The target, a histidine kinase from Gammaproteobacteria (possibly just one domain of it): MTEQTPILADQLHQWLQNAGIEYYVCSHCNGLHLTDLQSLNGVVESRLFLEDWGLLLSTEFVVRPTALLPLAAELGRLNASYPTLKQFLDIVDDAMPQLVAGATILTGAGMSEQQFELFVVTARDLMMRLAQELEQLDYLLPEEGETSRPNRQFH

The starting design, a minibinder of 64 residues: NTKEMLLEAIFKFYIILISDASKEEKIEELKKAYEENVKDFKSEKSRKLLKKIYEWFLEDIKKQ

In silico complex, binder last:
């Protein structure tokens, strides 16, 4: 019988600190917010979650409404170009449309700190590359703090 | 159900954006489509969202 070593929340904190990856926690969710990814244009949240089955790094991009249909048409290609990411559009009643990209790894057989660092750094780098491509395609909504341009343009 | 209405509105706005109409015609068509669709949204939050989406489409038309 293979002995499994579950990953504890305190261990994630220690491993992120050792890797020099800046993060914070908030009162509203179970995730560790990755500051580097959240600083990118068009990223709403980027969070590392500890699940029963393993780790999920999830990044949420706010899509320009005018790009929703073009992005939907390209989604198959984008998933093929980033084969270790799962990407989908998330349309909810009260928010601008989002593209969600998730990276996952199973940890049921255990995980070393080196494997954790490889996973998180690789996933972060792929998310950054995806963010760059979405920016080049002009699919991302500018951050709210930079502009409320539609209202000013009507004046 | 609100998701479906939002998608329908975005689709209508997108069709206007990519049409062969003049910029001035697109602006008028977009305003009409917005006014027709906003009536079906019941909450203030969803109406504010639709207005924001409409304004993004209007900005893109003006840049053409």
């Amino acid at each position: 019988m293979t002995e499994q070593t579950p990953i504890l929340a305190d261990q994630l904190h220690q491993w992120l600190q050792n890797a020099g990856i800046e993060y914070y926690v908030c009162s509203h969710c179970n995730g560790l917010h990755l500051t580097d990814l959240q600083s990118l244009n068009g990223v709403v949240e980027s969070r590392l979650f500890l699940e029963d089955w393993g780790l999920l790094l999830s990044t949420e991009f706010v899509v320009r409404p005018t790009a929703l249909l073009p992005l939907a048409a390209e989604l198959g290609r984008l998933n093929a170009s980033y084969p270790t990411l799962k990407q989908f559009l998330d349309i909810v009643d009260d928010a601008m449309p989002q593209l969600v990209a998730g990276a996952t790894i199973l940890t049921g057989a255990g995980m070393s700190e080196q494997q954790f660092e490889l996973f998180v750094v690789t996933a972060r780098d792929l998310m950054m590359r995806l963010a760059q491509e979405l920016e080049q395609l002009d699919y991302l909504l500018p951050e709210e703090g930079e502009t409320s341009r539609p209202n000013r343009q009507f004046h | 159900n609100t998701k479906e209405m939002l998608l329908e509105a975005i689709f209508k706005f997108y069709i206007i954006l990519i049409s062969d109409a003049s910029k001035e015609e697109k602006i008028e068509e977009l305003k009409k489509a917005y006014e027709e669709n906003v009536k079906d949204f019941k909450s203030e939050k969803s109406r504010k969202l639709l207005k924001k989406i409409y304004e993004w489409f209007l900005e893109d038309i003006k840049k053409q």

The site on the target has a helical part and a loop part. The helical stretch offers a mostly nonpolar surface made of Pro65, Thr66, Leu68, Leu69 and Pro70, with Arg64 just before it. Nearby, a loop running from Ile91 to Met96 mixes hydrophobic side chains with the acidic Asp93 and Asp94, and Leu141 contributes from another loop. The binder meets this surface with its first and third helices.

All structures and outcomes here are model predictions, so experiments might find different effects on binding. Each trial makes a replacement in the template, meaning the best design so far, and is judged against it.

The first trial, Asp60Thr in the binder's third helix, scores above the starting design. Asp60 lies against the target's Thr66 and forms a hydrogen bond with it, while threonine keeps the contact without the bond. A carboxylate is costly to pull out of water, so a neutral side chain with a methyl group may suit this largely nonpolar patch better. Thr60 enters the template.

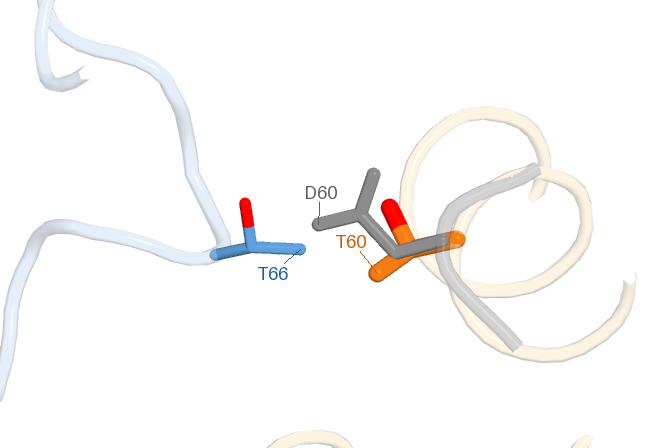
Asp60Thr beside the target's Thr66, with the old side chain in gray, the new one in orange and target residues in blue. Each close-up shows one of several predicted models, with close polar atoms joined by dashes; a bond that most other predictions lack is treated as absent in the text.

Lys3Arg, near the start of the binder's first helix, scores about level with the template. Here the lysine touches the target's Ile91 and makes a backbone hydrogen bond to Asp93. Arginine instead bonds to the backbone of Ile91 and rests against Ile91 and Val92. One way of holding the loop seems as good as the other, and Lys3 stays.

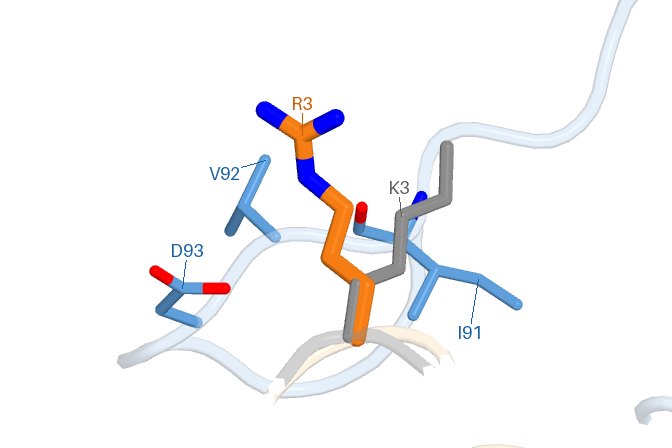
Lys3Arg with the target's Ile91, Val92 and Asp93.

With Leu49Met in the third helix, the design scores below the template. Both side chains lie along the target's Asp94, Ala95 and Met96, so the contacts do not explain the drop. Methionine is unbranched and more flexible than leucine, and may give up more freedom to settle in the same place.

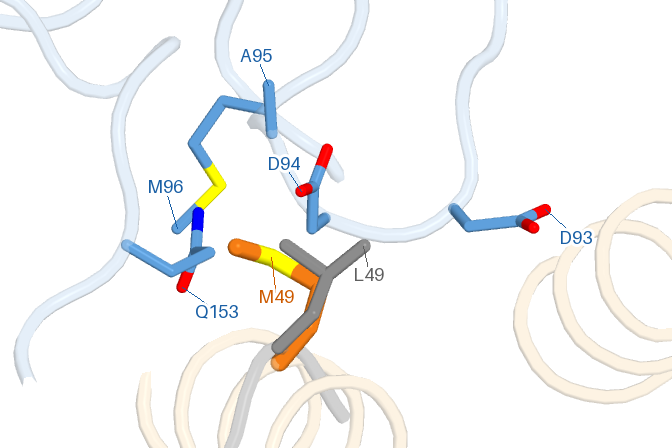
Leu49Met with the target's Asp93 through Met96 and Gln153.

Phe57Ser, also in the third helix, scores far below the template. Phenylalanine covers the target's Pro65 and Thr66, and with serine the model can no longer place the binder with confidence. Aromatic faces fit well against proline rings, and a small polar side chain probably leaves that surface bare.

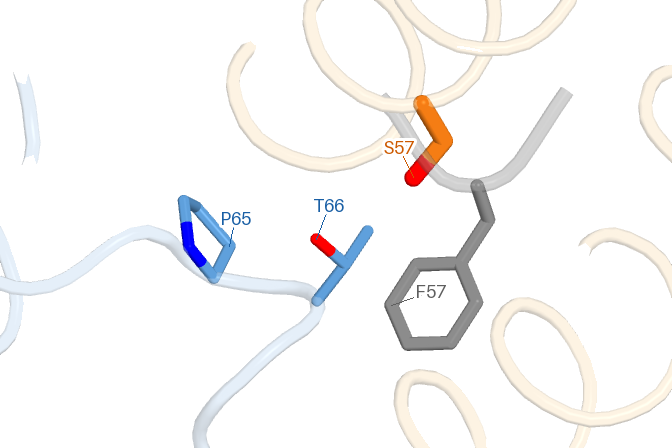
Phe57Ser with the target's Pro65 and Thr66.

Back in the first helix, Tyr14Thr scores below the template. The tyrosine spans the target's Leu69 and Pro70, whereas threonine reaches only Leu69. The lost cover over Pro70 is a likely cost, and threonine's branching close to the backbone also tends to sit poorly in a helix.

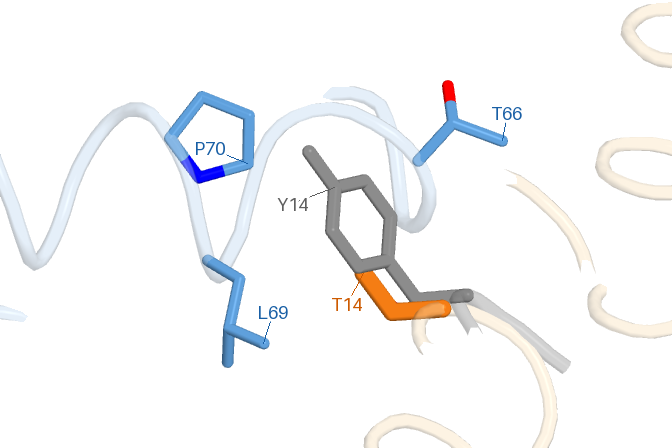
Tyr14Thr with the target's Thr66, Leu69 and Pro70.

Lys52Arg, in the third helix, gives a design that scores above the template. The charge is unchanged and both residues lean on the target's Met96, so the contacts at this stage offer no clear reason. Arginine's flat guanidinium group may lie better against methionine, or reach farther toward the target's acidic residues. Arg52 is carried forward with Thr60.

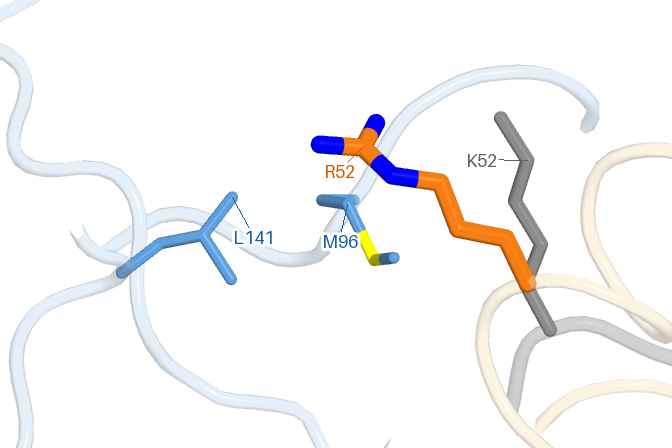
Lys52Arg with the target's Met96 and Leu141.

Next door, Ile53Val scores below the template. Valine still touches the target's Pro65 and Met96, just as isoleucine does, but it is one carbon smaller. This position bridges the helical and loop parts of the site, and the smaller side chain plausibly fills the space between them less snugly.

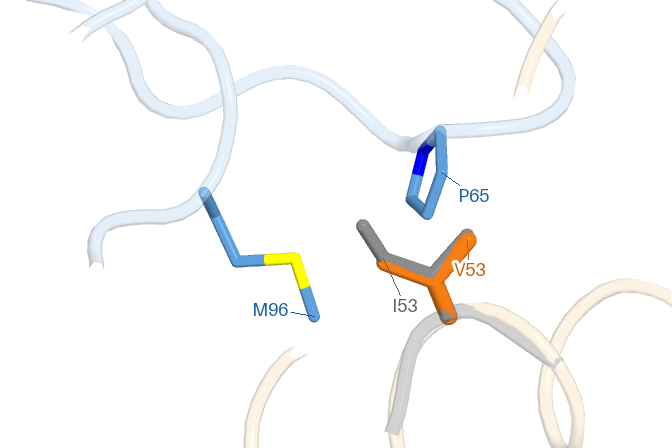
Ile53Val with the target's Pro65 and Met96.

Tyr14Ile puts the score far below the template's. The tyrosine's contacts with the target's Leu69 and Pro70 give way to a complex with no reliably predicted arrangement. Hydrophobicity alone is apparently not enough here. Like threonine, isoleucine branches near the backbone and lacks a flat ring, though it is unclear why it fares the worse of the two.

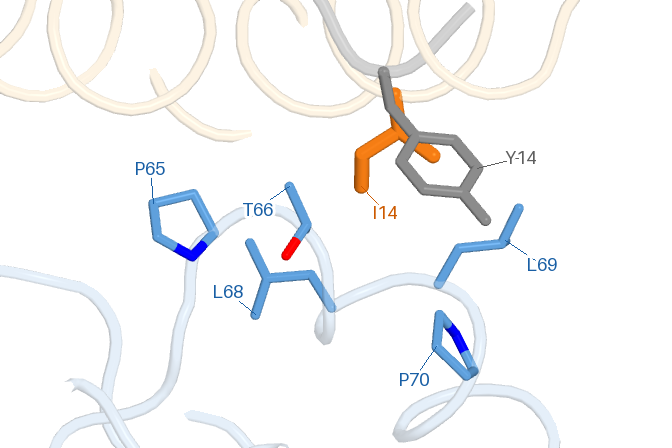
Tyr14Ile with the target's Pro65, Thr66, Leu68, Leu69 and Pro70.

At the end of the third helix, Lys63Arg leaves the score about where it was. The lysine has no lasting contact with the target, and the arginine comes close to the target's Arg64, another positive charge. Any repulsion seems to matter little, perhaps because water screens it, but nothing is gained either. The template keeps Lys63.

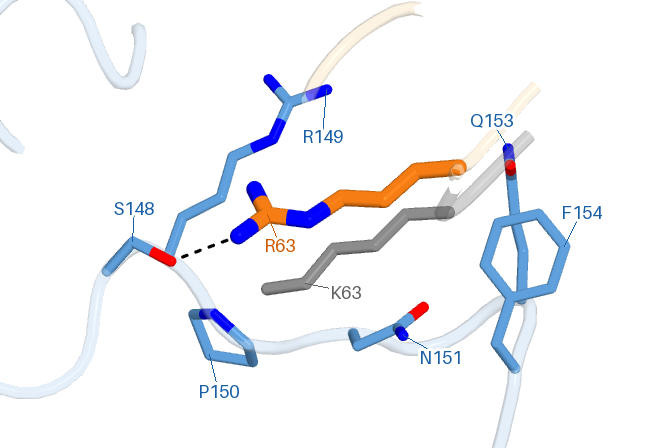
Lys63Arg with the target's Ser148 through Asn151, Gln153 and Phe154.

Phe57His scores far below the template. Histidine touches the same target residues as phenylalanine, Pro65 and Thr66, so the difference probably lies in the nature of the contact. Its ring is smaller and much more polar, with nitrogens that need hydrogen-bond partners when shielded from water.

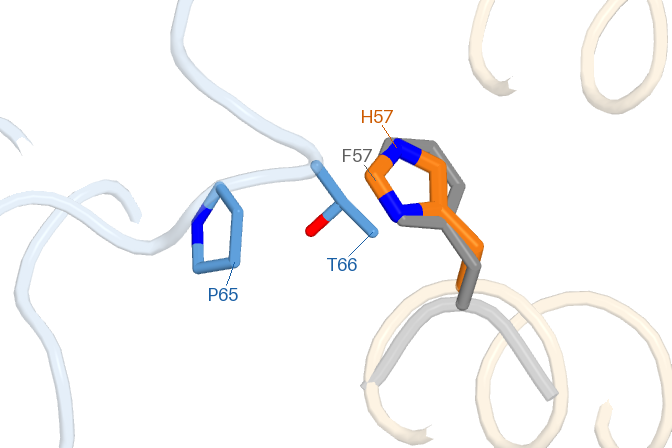
Phe57His with the target's Pro65 and Thr66.

Trp56Ile, one position earlier in the third helix, scores above the template. Tryptophan spreads over the target's Arg64, Pro65, Leu141 and Pro142, while isoleucine touches only Pro65 and Leu141. A wider footprint is therefore not always an advantage. The bulky indole may crowd this spot, whereas a compact side chain may let the helix seat more comfortably. Ile56 joins Arg52 and Thr60 in the template.

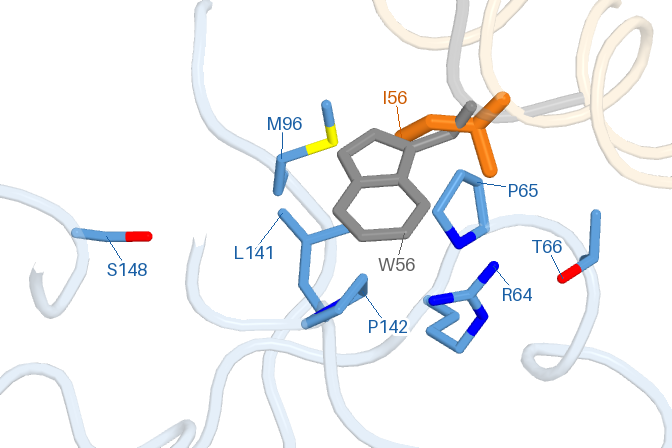
Trp56Ile with the target's Arg64, Pro65, Thr66, Met96, Leu141, Pro142 and Ser148.

For Phe57Leu, the score lands far below the template's. Once the phenyl ring over the target's Pro65 and Thr66 is gone, the prediction settles on no trustworthy placement for the binder. Leucine is hydrophobic and at home in helices, which suggests that this position also depends on the size and flat shape of phenylalanine.

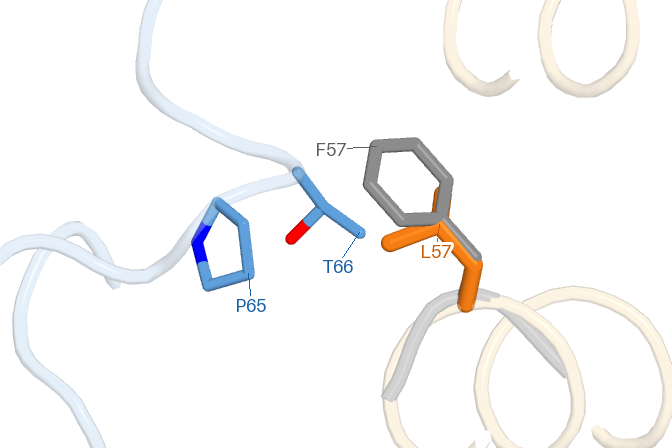
Phe57Leu, laid onto the earlier design's pose, with the target's Pro65 and Thr66.

Tyr14Phe scores much the same as the template. Phenylalanine preserves the contacts with the target's Leu69 and Pro70 and lacks only the hydroxyl. Set beside the threonine and isoleucine results, this points to the aromatic ring as the useful part of the residue. With no gain from the swap, Tyr14 remains.

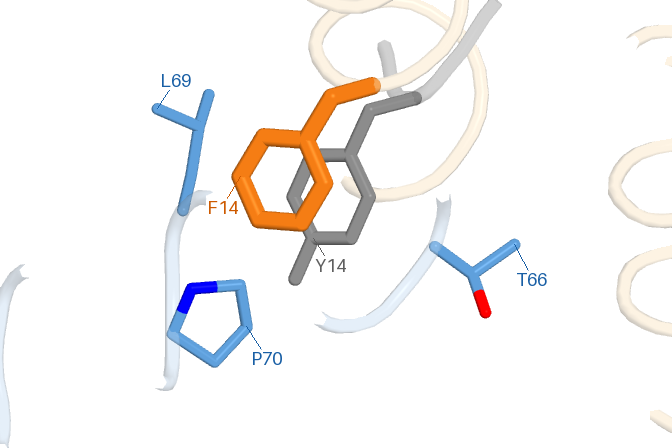
Tyr14Phe with the target's Thr66, Leu69 and Pro70.

The design carrying Phe57Gln scores far below the template. Glutamine still reaches the target's Thr66 but loses the contact that phenylalanine makes with Pro65. A flexible chain ending in a polar amide seems a poor substitute for a broad nonpolar ring, in keeping with the other replacements at this position.

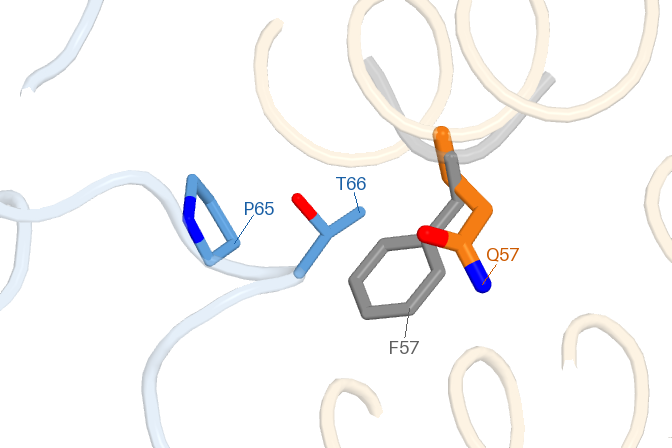
Phe57Gln with the target's Pro65 and Thr66.

Leu49Tyr scores below the template. Tyrosine keeps leucine's contacts with the target's Asp94 and Ala95 and adds a hydrogen bond to the backbone of Asp94, but no longer touches Met96. The new bond does not produce a net gain, possibly because the long, rigid ring fits awkwardly against the loop.

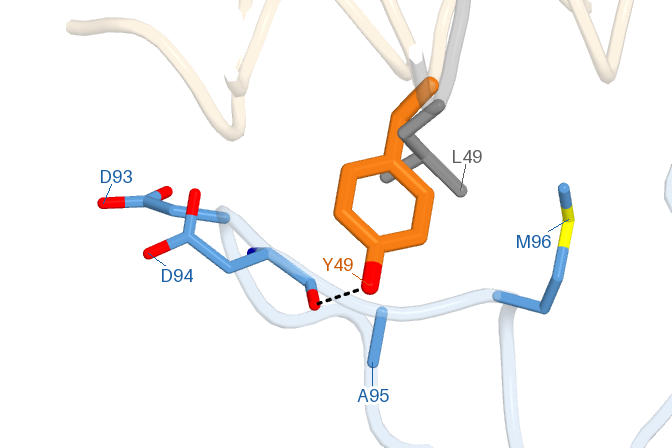
Leu49Tyr with the target's Asp93, Asp94, Ala95 and Met96.

Leu49Ile scores on a par with the template. Isoleucine also stays against the target's Asp94 and Ala95 and lets go of Met96, so losing Met96 is unlikely to be the whole story for tyrosine. Taken together, the variants suggest that this position prefers a compact, branched hydrophobic residue to a longer one. Leu49 is retained.

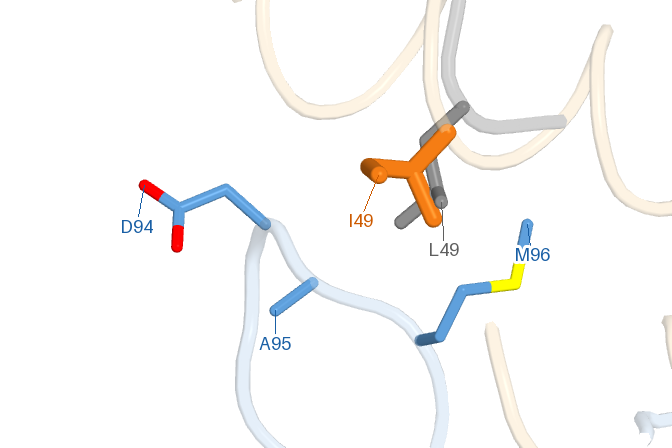
Leu49Ile with the target's Asp94, Ala95 and Met96.

The best design overall carries Lys52Arg/Trp56Ile/Asp60Thr and scores far above the start. Its sequence is: NTKEMLLEAIFKFYIILISDASKEEKIEELKKAYEENVKDFKSEKSRKLLKRIYEIFLETIKKQ

Its interface is predicted with confidence, and all three replacements lie along one face of the third helix. In this model the binder's Arg52 forms a salt bridge with the target's Glu144 as well as touching Met96. That bridge is not seen when the arginine is first introduced, so it is an uncertain explanation for the earlier gain. Thr60 no longer makes a steady target contact, and the binder's Leu17 now meets Thr66.

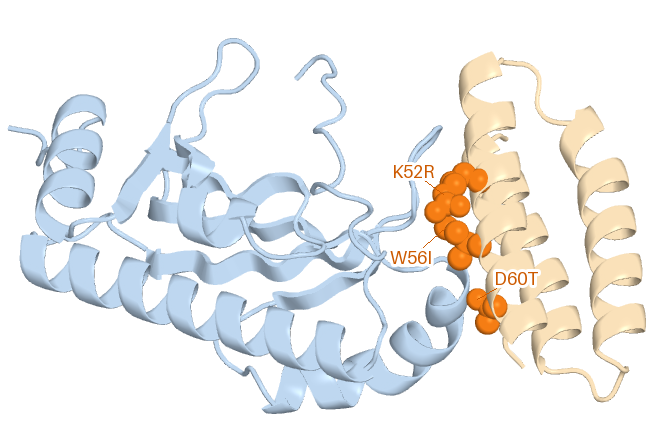
The whole final complex, with the target in pale blue, the binder in pale orange and the side chains that differ from the start as orange spheres.

For this target, the predictions favor a nonpolar core around Pro65, flanked by aromatic rings. The binder needs phenylalanine at 57, over the target's Pro65 and Thr66, and either tyrosine or phenylalanine at 14, over Leu69 and Pro70. Isoleucine suits both 53, between Pro65 and Met96, and 56, between Pro65 and Leu141. Position 49 does best with leucine or isoleucine along the target's loop. Toward the edges, the models prefer arginine at 52 and threonine over aspartate at 60, while lysine and arginine serve equally at 3 and 63. The binder's Ile10 and Phe11 also cover the helical patch, though no trial tests them.

The predictions argue most strongly against giving up the phenyl ring at 57 or putting isoleucine at 14. They also disfavor threonine at 14, a smaller side chain at 53, longer ones at 49 and the bulk of tryptophan at 56. At this site, a well-fitting nonpolar side chain appears to count for more than an extra hydrogen bond or a wider spread of contacts.